Target, a helix-turn-helix domain-containing protein from an Acidobacteriota bacterium: MALWRVKQAAEYLGIRPKTLYEWVRLGRVPYRKIGFNVRFDPEELEQWIEGQSRGSDSGDTNVPRSEAPDSKTLSSLAIDAARVLRDLEKDVGASLSFPQRRKLLELAEKLEQATADLDS

Starting design, a 91-residue minibinder: SLEKLYSDLAEAVIEILEEEELDEEVLKKEIGRNFFDFWIQTGGNSASFSVVKERVKSYLLKSGNEEARERFEGLNPFIDLIIEVKKELEQ

The site has two parts. In one, the target's loop residue Phe36 sits among side chains from the binder's first and second helices, with the target's Pro17 and Tyr21 farther along the interface. In the other, the binder's second and fourth helices lie against a helical stretch from the target's Leu77 to Leu107, where leucines and valines mix with charged residues.

All structures here are models, so every effect on binding is a prediction and not a measurement. The starting design is the first working design, and residues are the binder's unless assigned to the target.

## Trial 1: positions 24 and 89

With isoleucine in place of Glu24 and lysine in place of Leu89, predicted binding is reduced. The variant has no reliable docked arrangement. Glu24 makes no lasting target contact, whereas Leu89 rests against the target's Lys103, Leu104 and Leu107. A positive charge plausibly suits that spot badly, though the paired mutations share the blame. Neither is kept.

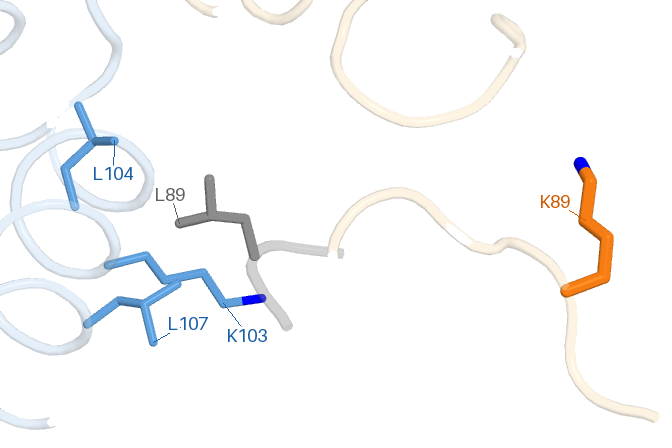
Lysine in place of Leu89, overlaid on the earlier pose near target Lys103, Leu104 and Leu107, with the old side chain gray, the new one orange and target residues blue. These views use one predicted model apiece and draw its polar contacts as dashes; the discussion ignores those that don't recur across predictions.

## Trial 2: positions 25 and 29

Phenylalanine in place of Glu25 and arginine in place of Lys29 give a far better predicted binder. Glu25 sits near the like-charged target Asp80, while the phenylalanine packs against Asp80 and Arg83. Arg29 remains near the target's Arg25, as the lysine was, but adds a salt bridge to the target's Asp87. Relieved repulsion and the new charge pair could both contribute. Both mutations enter the working design.

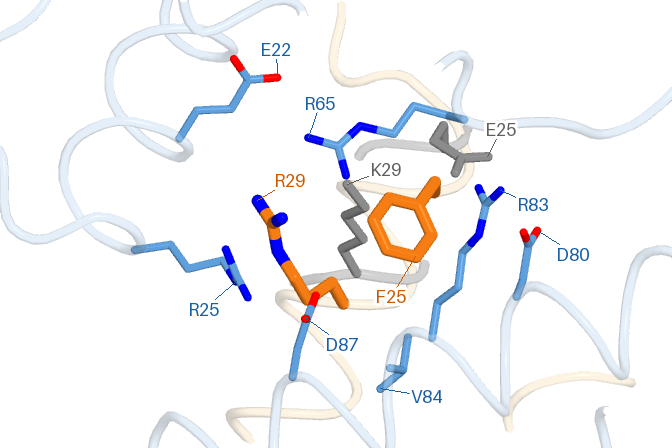
Phenylalanine in place of Glu25 and arginine in place of Lys29, with target Glu22, Arg25, Asp80, Arg83 and Asp87.

## Trial 3: position 21

Alanine in place of Glu21 ranks worse. In the working design this loop glutamate has no steady partner, and the alanine actually gains contact with the target's Pro17. The contacts leave the decline unexplained, and Glu21 stays.

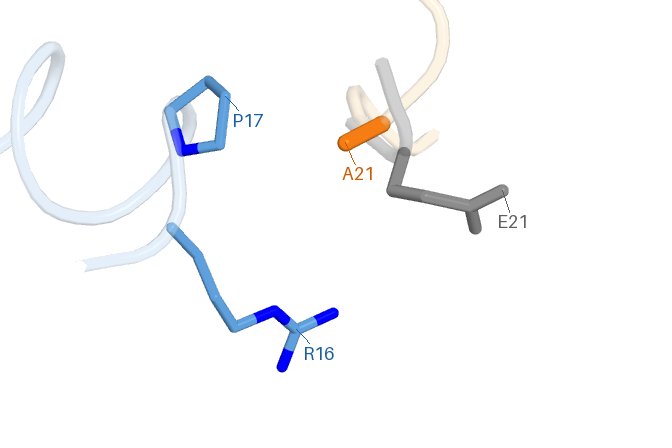
Alanine in place of Glu21, with target Arg16 and Pro17.

## Trial 4: position 88

Aspartate in place of Glu88 is predicted to be harmful. The glutamate lies against the target's Lys103 and Leu107 and forms a salt bridge with that lysine. Aspartate has only a backbone hydrogen bond to it. The charge is the same, but a side chain one carbon shorter apparently lacks the reach. Glu88 is retained.

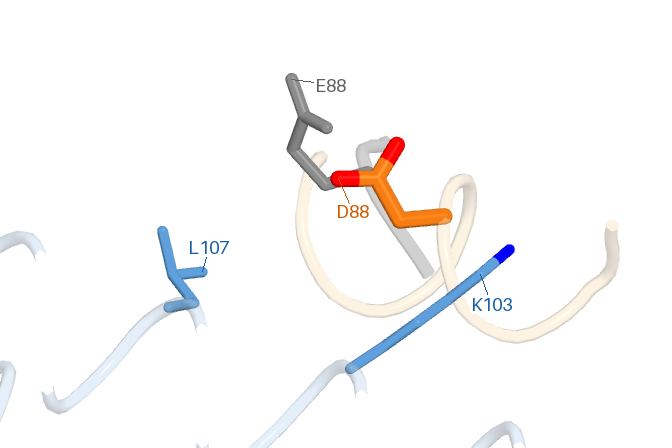
Aspartate in place of Glu88, with target Lys103 and Leu107.

## Trial 5: positions 29 and 88

With alanine in place of Arg29 and threonine in place of Glu88, the design ranks far worse. No dependable pose emerges. The mutations remove the side chains that pair with the target's Asp87 and Lys103, a likely cause, although their shares cannot be separated. Both are dropped.

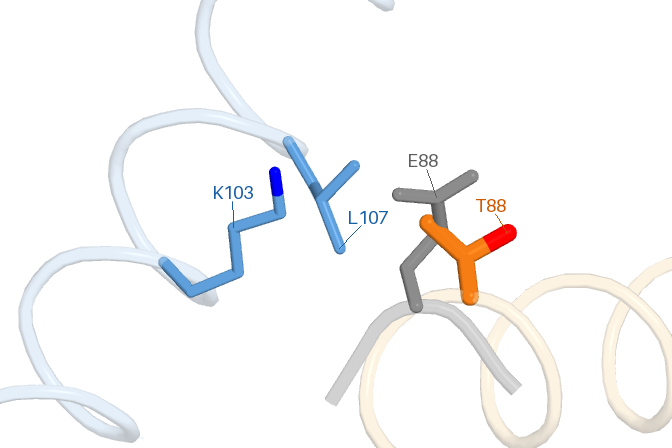
Threonine in place of Glu88, overlaid on the earlier pose beside target Lys103 and Leu107.

## Trial 6: positions 30 and 81

Leucine in place of Glu30, together with isoleucine in place of Leu81, makes a poorer predicted binder. Position 30 touches the target's Tyr21 either way. Ile81 keeps the target's Leu77 and Ala81 but loses Leu111, and nearby Phe78 loses the target's Leu77. Isoleucine branches closer to the backbone and may fill this patch less well, though Leu30 could also matter. The working design stands.

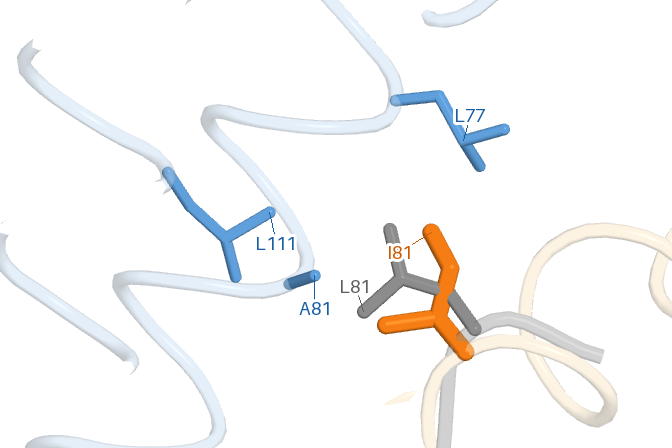
Isoleucine in place of Leu81, with target Leu77, Ala81 and Leu111.

## Trial 7: position 20

Phenylalanine in place of Glu20 sharply reduces predicted binding. Glu20 is a loop residue without a stable target contact, and the variant cannot be placed with confidence, so the contacts offer no explanation. The mutation is discarded.

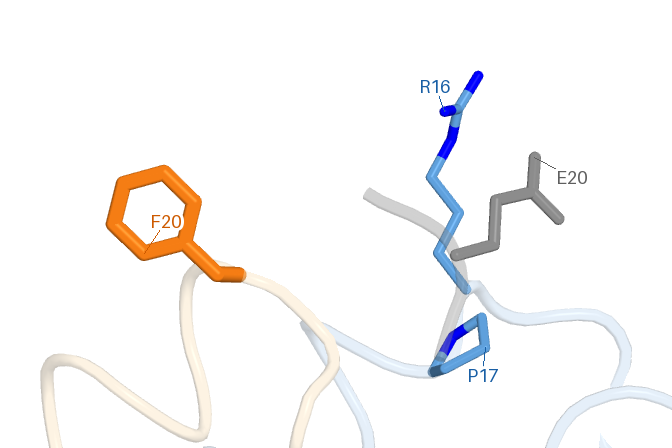
Phenylalanine in place of Glu20, overlaid on the earlier pose near target Arg16 and Pro17.

## Trial 8: position 20

Proline in place of Glu20 ranks worse. Neither residue holds a steady contact, but Glu15 loses its salt bridge to the target's Arg5. Since two quite different replacements fare poorly, the glutamate may support the loop's shape or provide a useful negative charge. It stays.

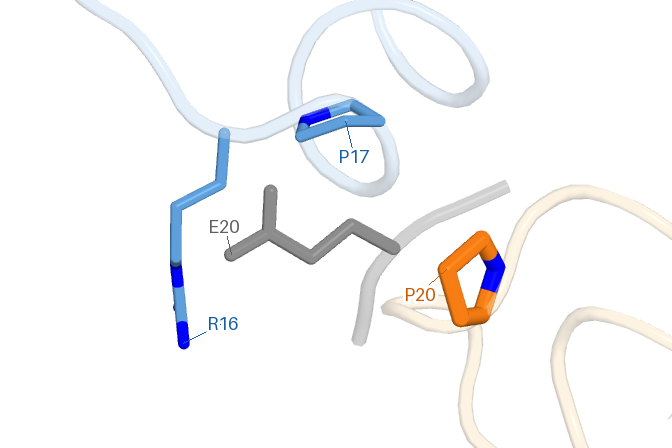
Proline in place of Glu20, with target Arg16 and Pro17.

## Trial 9: position 38

With methionine in place of Phe38, predicted binding is improved. Both side chains contact the target's Phe36, and Leu5 now touches that ring too. Flexible methionine may let the pocket close around it more snugly than a rigid aromatic does. Met38 joins the working design.

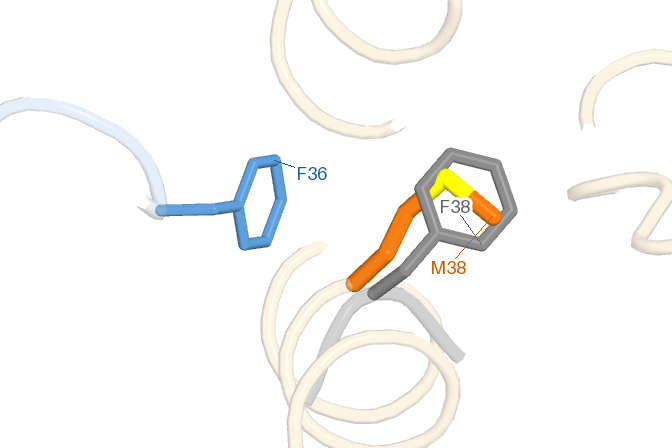
Methionine in place of Phe38, with target Phe36.

## Trial 10: positions 19 and 23

Aspartate in place of Glu19 and phenylalanine in place of Asp23 are predicted to be very harmful together. The model finds no convincing complex. Glu19 only grazes the target's Lys7 and Pro17, but Asp23 forms a salt bridge with the target's Lys18, which phenylalanine cannot do. That loss is a plausible but unisolated cause. Neither mutation is kept.

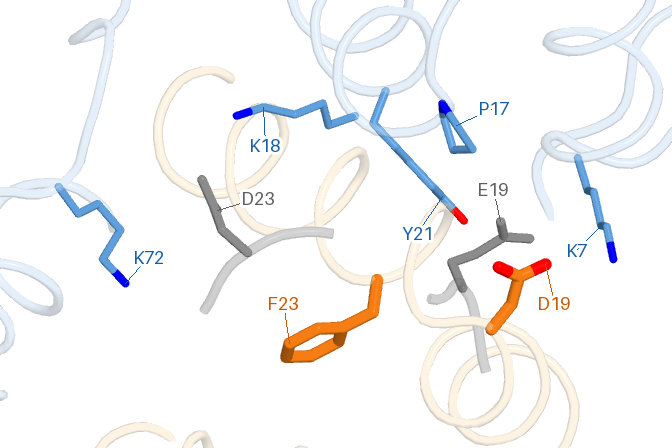
Aspartate in place of Glu19 and phenylalanine in place of Asp23, overlaid on the earlier pose with target Lys7, Pro17, Lys18 and Tyr21.

## Trial 11: position 38

Isoleucine in place of Met38 yields a much poorer predicted binder. Methionine lies against the target's Phe36, while the variant has no trustworthy pose. Hydrophobicity alone seems insufficient: unlike methionine and phenylalanine, isoleucine branches at its first side-chain carbon, which may crowd the pocket. Met38 remains.

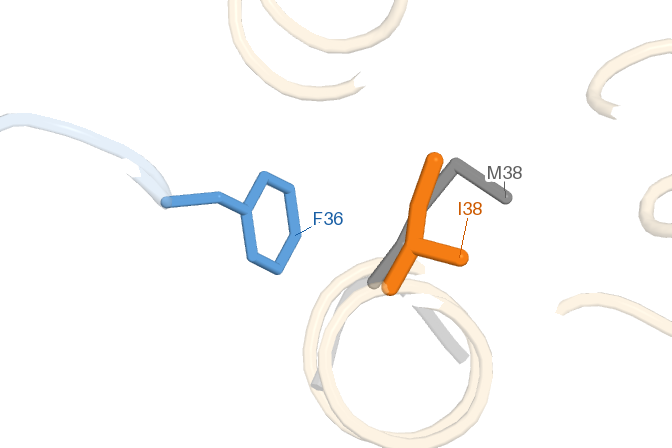
Isoleucine in place of Met38, with target Phe36.

## Trial 12: position 29

Lysine in place of Arg29, restoring the starting residue, ranks far worse. In the working design the arginine forms a salt bridge with the target's Glu22 and packs against the target's Arg25 and Asp87. Lysine loses these contacts yet keeps the like-charge proximity to Arg25. Arg33 and Ile40 also let go of the target's Val92 and Ser95, respectively.

This single mutation shows that Arg29 matters in its own right, probably because its longer reach and broad, flat tip engage partners that lysine misses. Arginine stays.

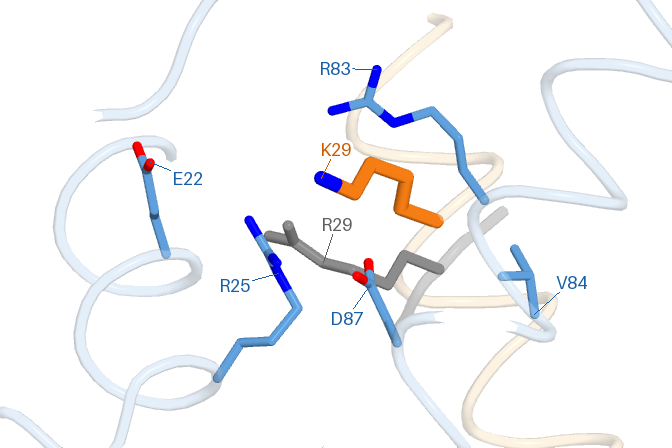
Lysine in place of Arg29, with target Glu22, Arg25 and Asp87.

## Trial 13: positions 21 and 29

With aspartate in place of Glu21 and lysine in place of Arg29, predicted binding is greatly reduced. Position 21 trades contact with the target's Pro17 for a salt bridge to the target's Arg16. Lys29 again misses the target's Glu22 and Asp87. The lysine alone could account for the result, and the new salt bridge does not rescue it. Both mutations are set aside.

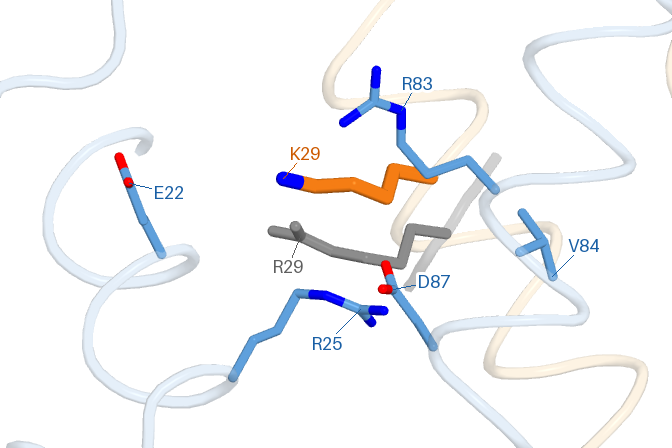
Lysine in place of Arg29, with target Glu22, Arg25, Arg83 and Asp87.

## Trial 14: positions 30 and 89

Serine in place of Glu30 with methionine in place of Leu89 ranks far worse. The small serine loses the glutamate's contact with the target's Tyr21. Methionine keeps the target's Lys103 and Leu104 but exchanges Gln100 for Leu107. Lost cover on the tyrosine is a reasonable suspect, though either mutation could be responsible. The working design is unchanged.

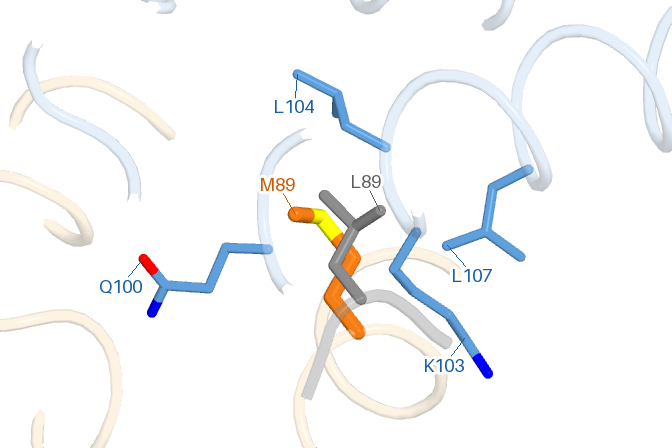
Methionine in place of Leu89, with the old binder overlaid on the new pose beside target Gln100, Lys103, Leu104 and Leu107.

## Trial 15: position 40

Phenylalanine in place of Ile40 is predicted to be strongly harmful. Isoleucine fits against the target's Val92, Ser95 and Leu96, and the ring swaps Ser95 for the target's Leu88. Meanwhile Arg29, Arg33 and Val85 lose the target's Asp87, Val92 and Leu107, respectively. The extra bulk seems to shift the binder across the site. Ile40 is kept.

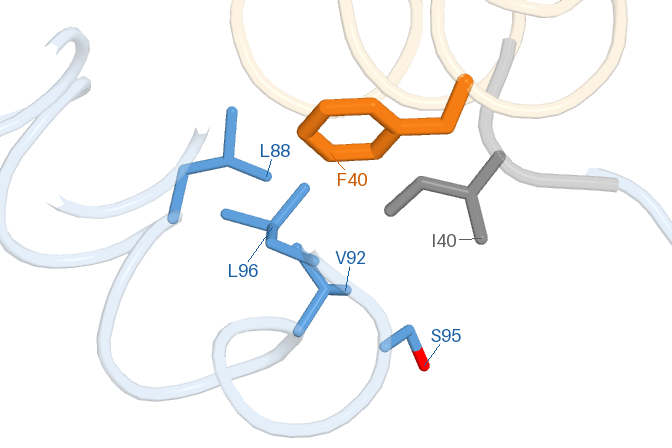
Phenylalanine in place of Ile40, with target Leu88, Val92, Ser95 and Leu96.

## Trial 16: positions 26 and 33

Alanine in place of Val26 and lysine in place of Arg33 reduce predicted binding. Position 26 loses a faint contact with the target's Tyr21. Arg33 forms a salt bridge with the target's Asp91 and touches the target's Val92. The lysine merely packs against Asp91 and comes near the target's own Lys33, a like charge. Poorer charge pairing may explain the result, but the alanine is not ruled out. Neither is adopted.

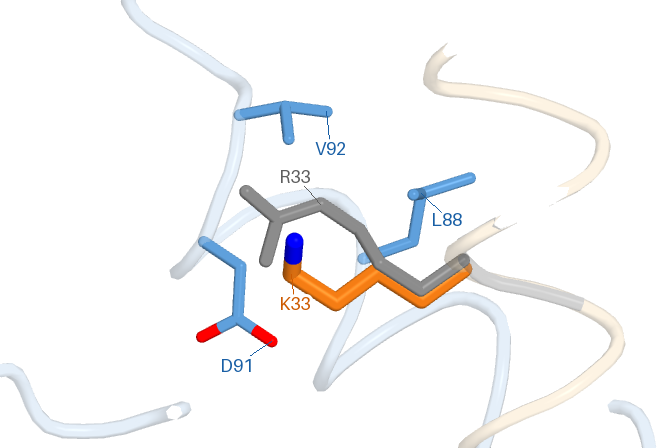
Lysine in place of Arg33, with target Leu88, Asp91 and Val92.

## Trial 17: position 70

Arginine in place of Glu70 is predicted to be helpful. Neither side chain at this fourth-helix position makes a persistent target contact, so the interface does not explain the gain. An effect on overall charge or on the binder's fold is possible. Arg70 enters the working design.

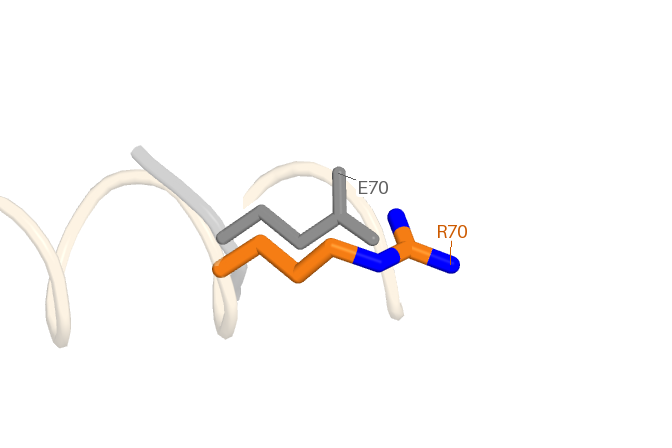
Arginine in place of Glu70, with no target residue close enough to be drawn.

## Trial 18: position 37

Glutamate in place of Asp37 ranks far worse. Both form a salt bridge with the target's Lys33 and touch the target's Phe36. The losses lie elsewhere: Arg33 leaves the target's Val92, Ile40 leaves the target's Ser95, and Glu88 loses its salt bridge to the target's Lys103. The longer side chain may preserve its own contacts by displacing the binder. Asp37 stays.

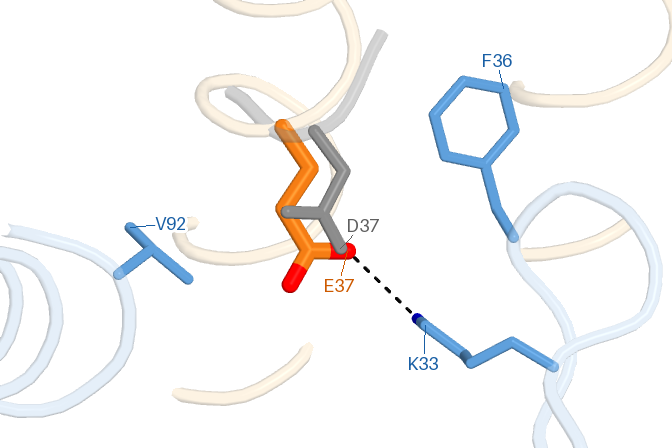
Glutamate in place of Asp37, with target Lys33, Phe36 and Val92.

## What the target favors

The best design overall is the one from trial 17, carrying Phe25, Arg29, Met38 and Arg70. It is a far better predicted binder than the start, and its interface is modeled with confidence.

Final design: SLEKLYSDLAEAVIEILEEEELDEFVLKREIGRNFFDMWIQTGGNSASFSVVKERVKSYLLKSGNEEARRRFEGLNPFIDLIIEVKKELEQ

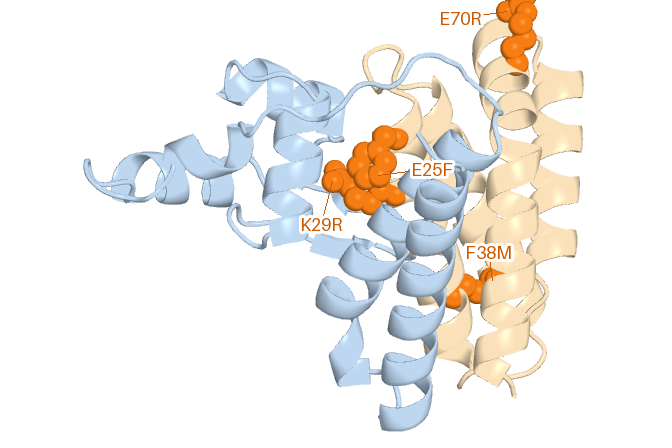
The whole final complex, with the target pale blue, the binder pale orange and side chains that differ from the start as orange spheres.

The predictions favor a close-fitting pocket around the target's Phe36, lined by Leu5, Asp8, Leu9, Ala12, Asp37, Gln41 and, at position 38, methionine rather than phenylalanine or isoleucine. On the target's helical stretch they favor moderately sized aliphatic side chains: Ile40 by Val92 and Leu96 and, on evidence from paired mutations only, Leu81 and Leu89. Phe25 by the target's Asp80 also appears suitable, though it is never tested alone.

Among charged residues, shape and length count as much as sign. The models prefer arginine at 29 for the target's Glu22 and Asp87, short aspartate at 37 for the target's Lys33, and longer glutamate at 88 for the target's Lys103. Less certainly, they favor Arg33 for the target's Asp91, Asp23 for its Lys18 and Glu30 against its Tyr21. Arg70 and the loop glutamates at 20 and 21 are preferred without a clear explanation from contacts. The predictions argue against aromatic bulk at 20 or 40, and against assuming that a swap is harmless because it preserves charge.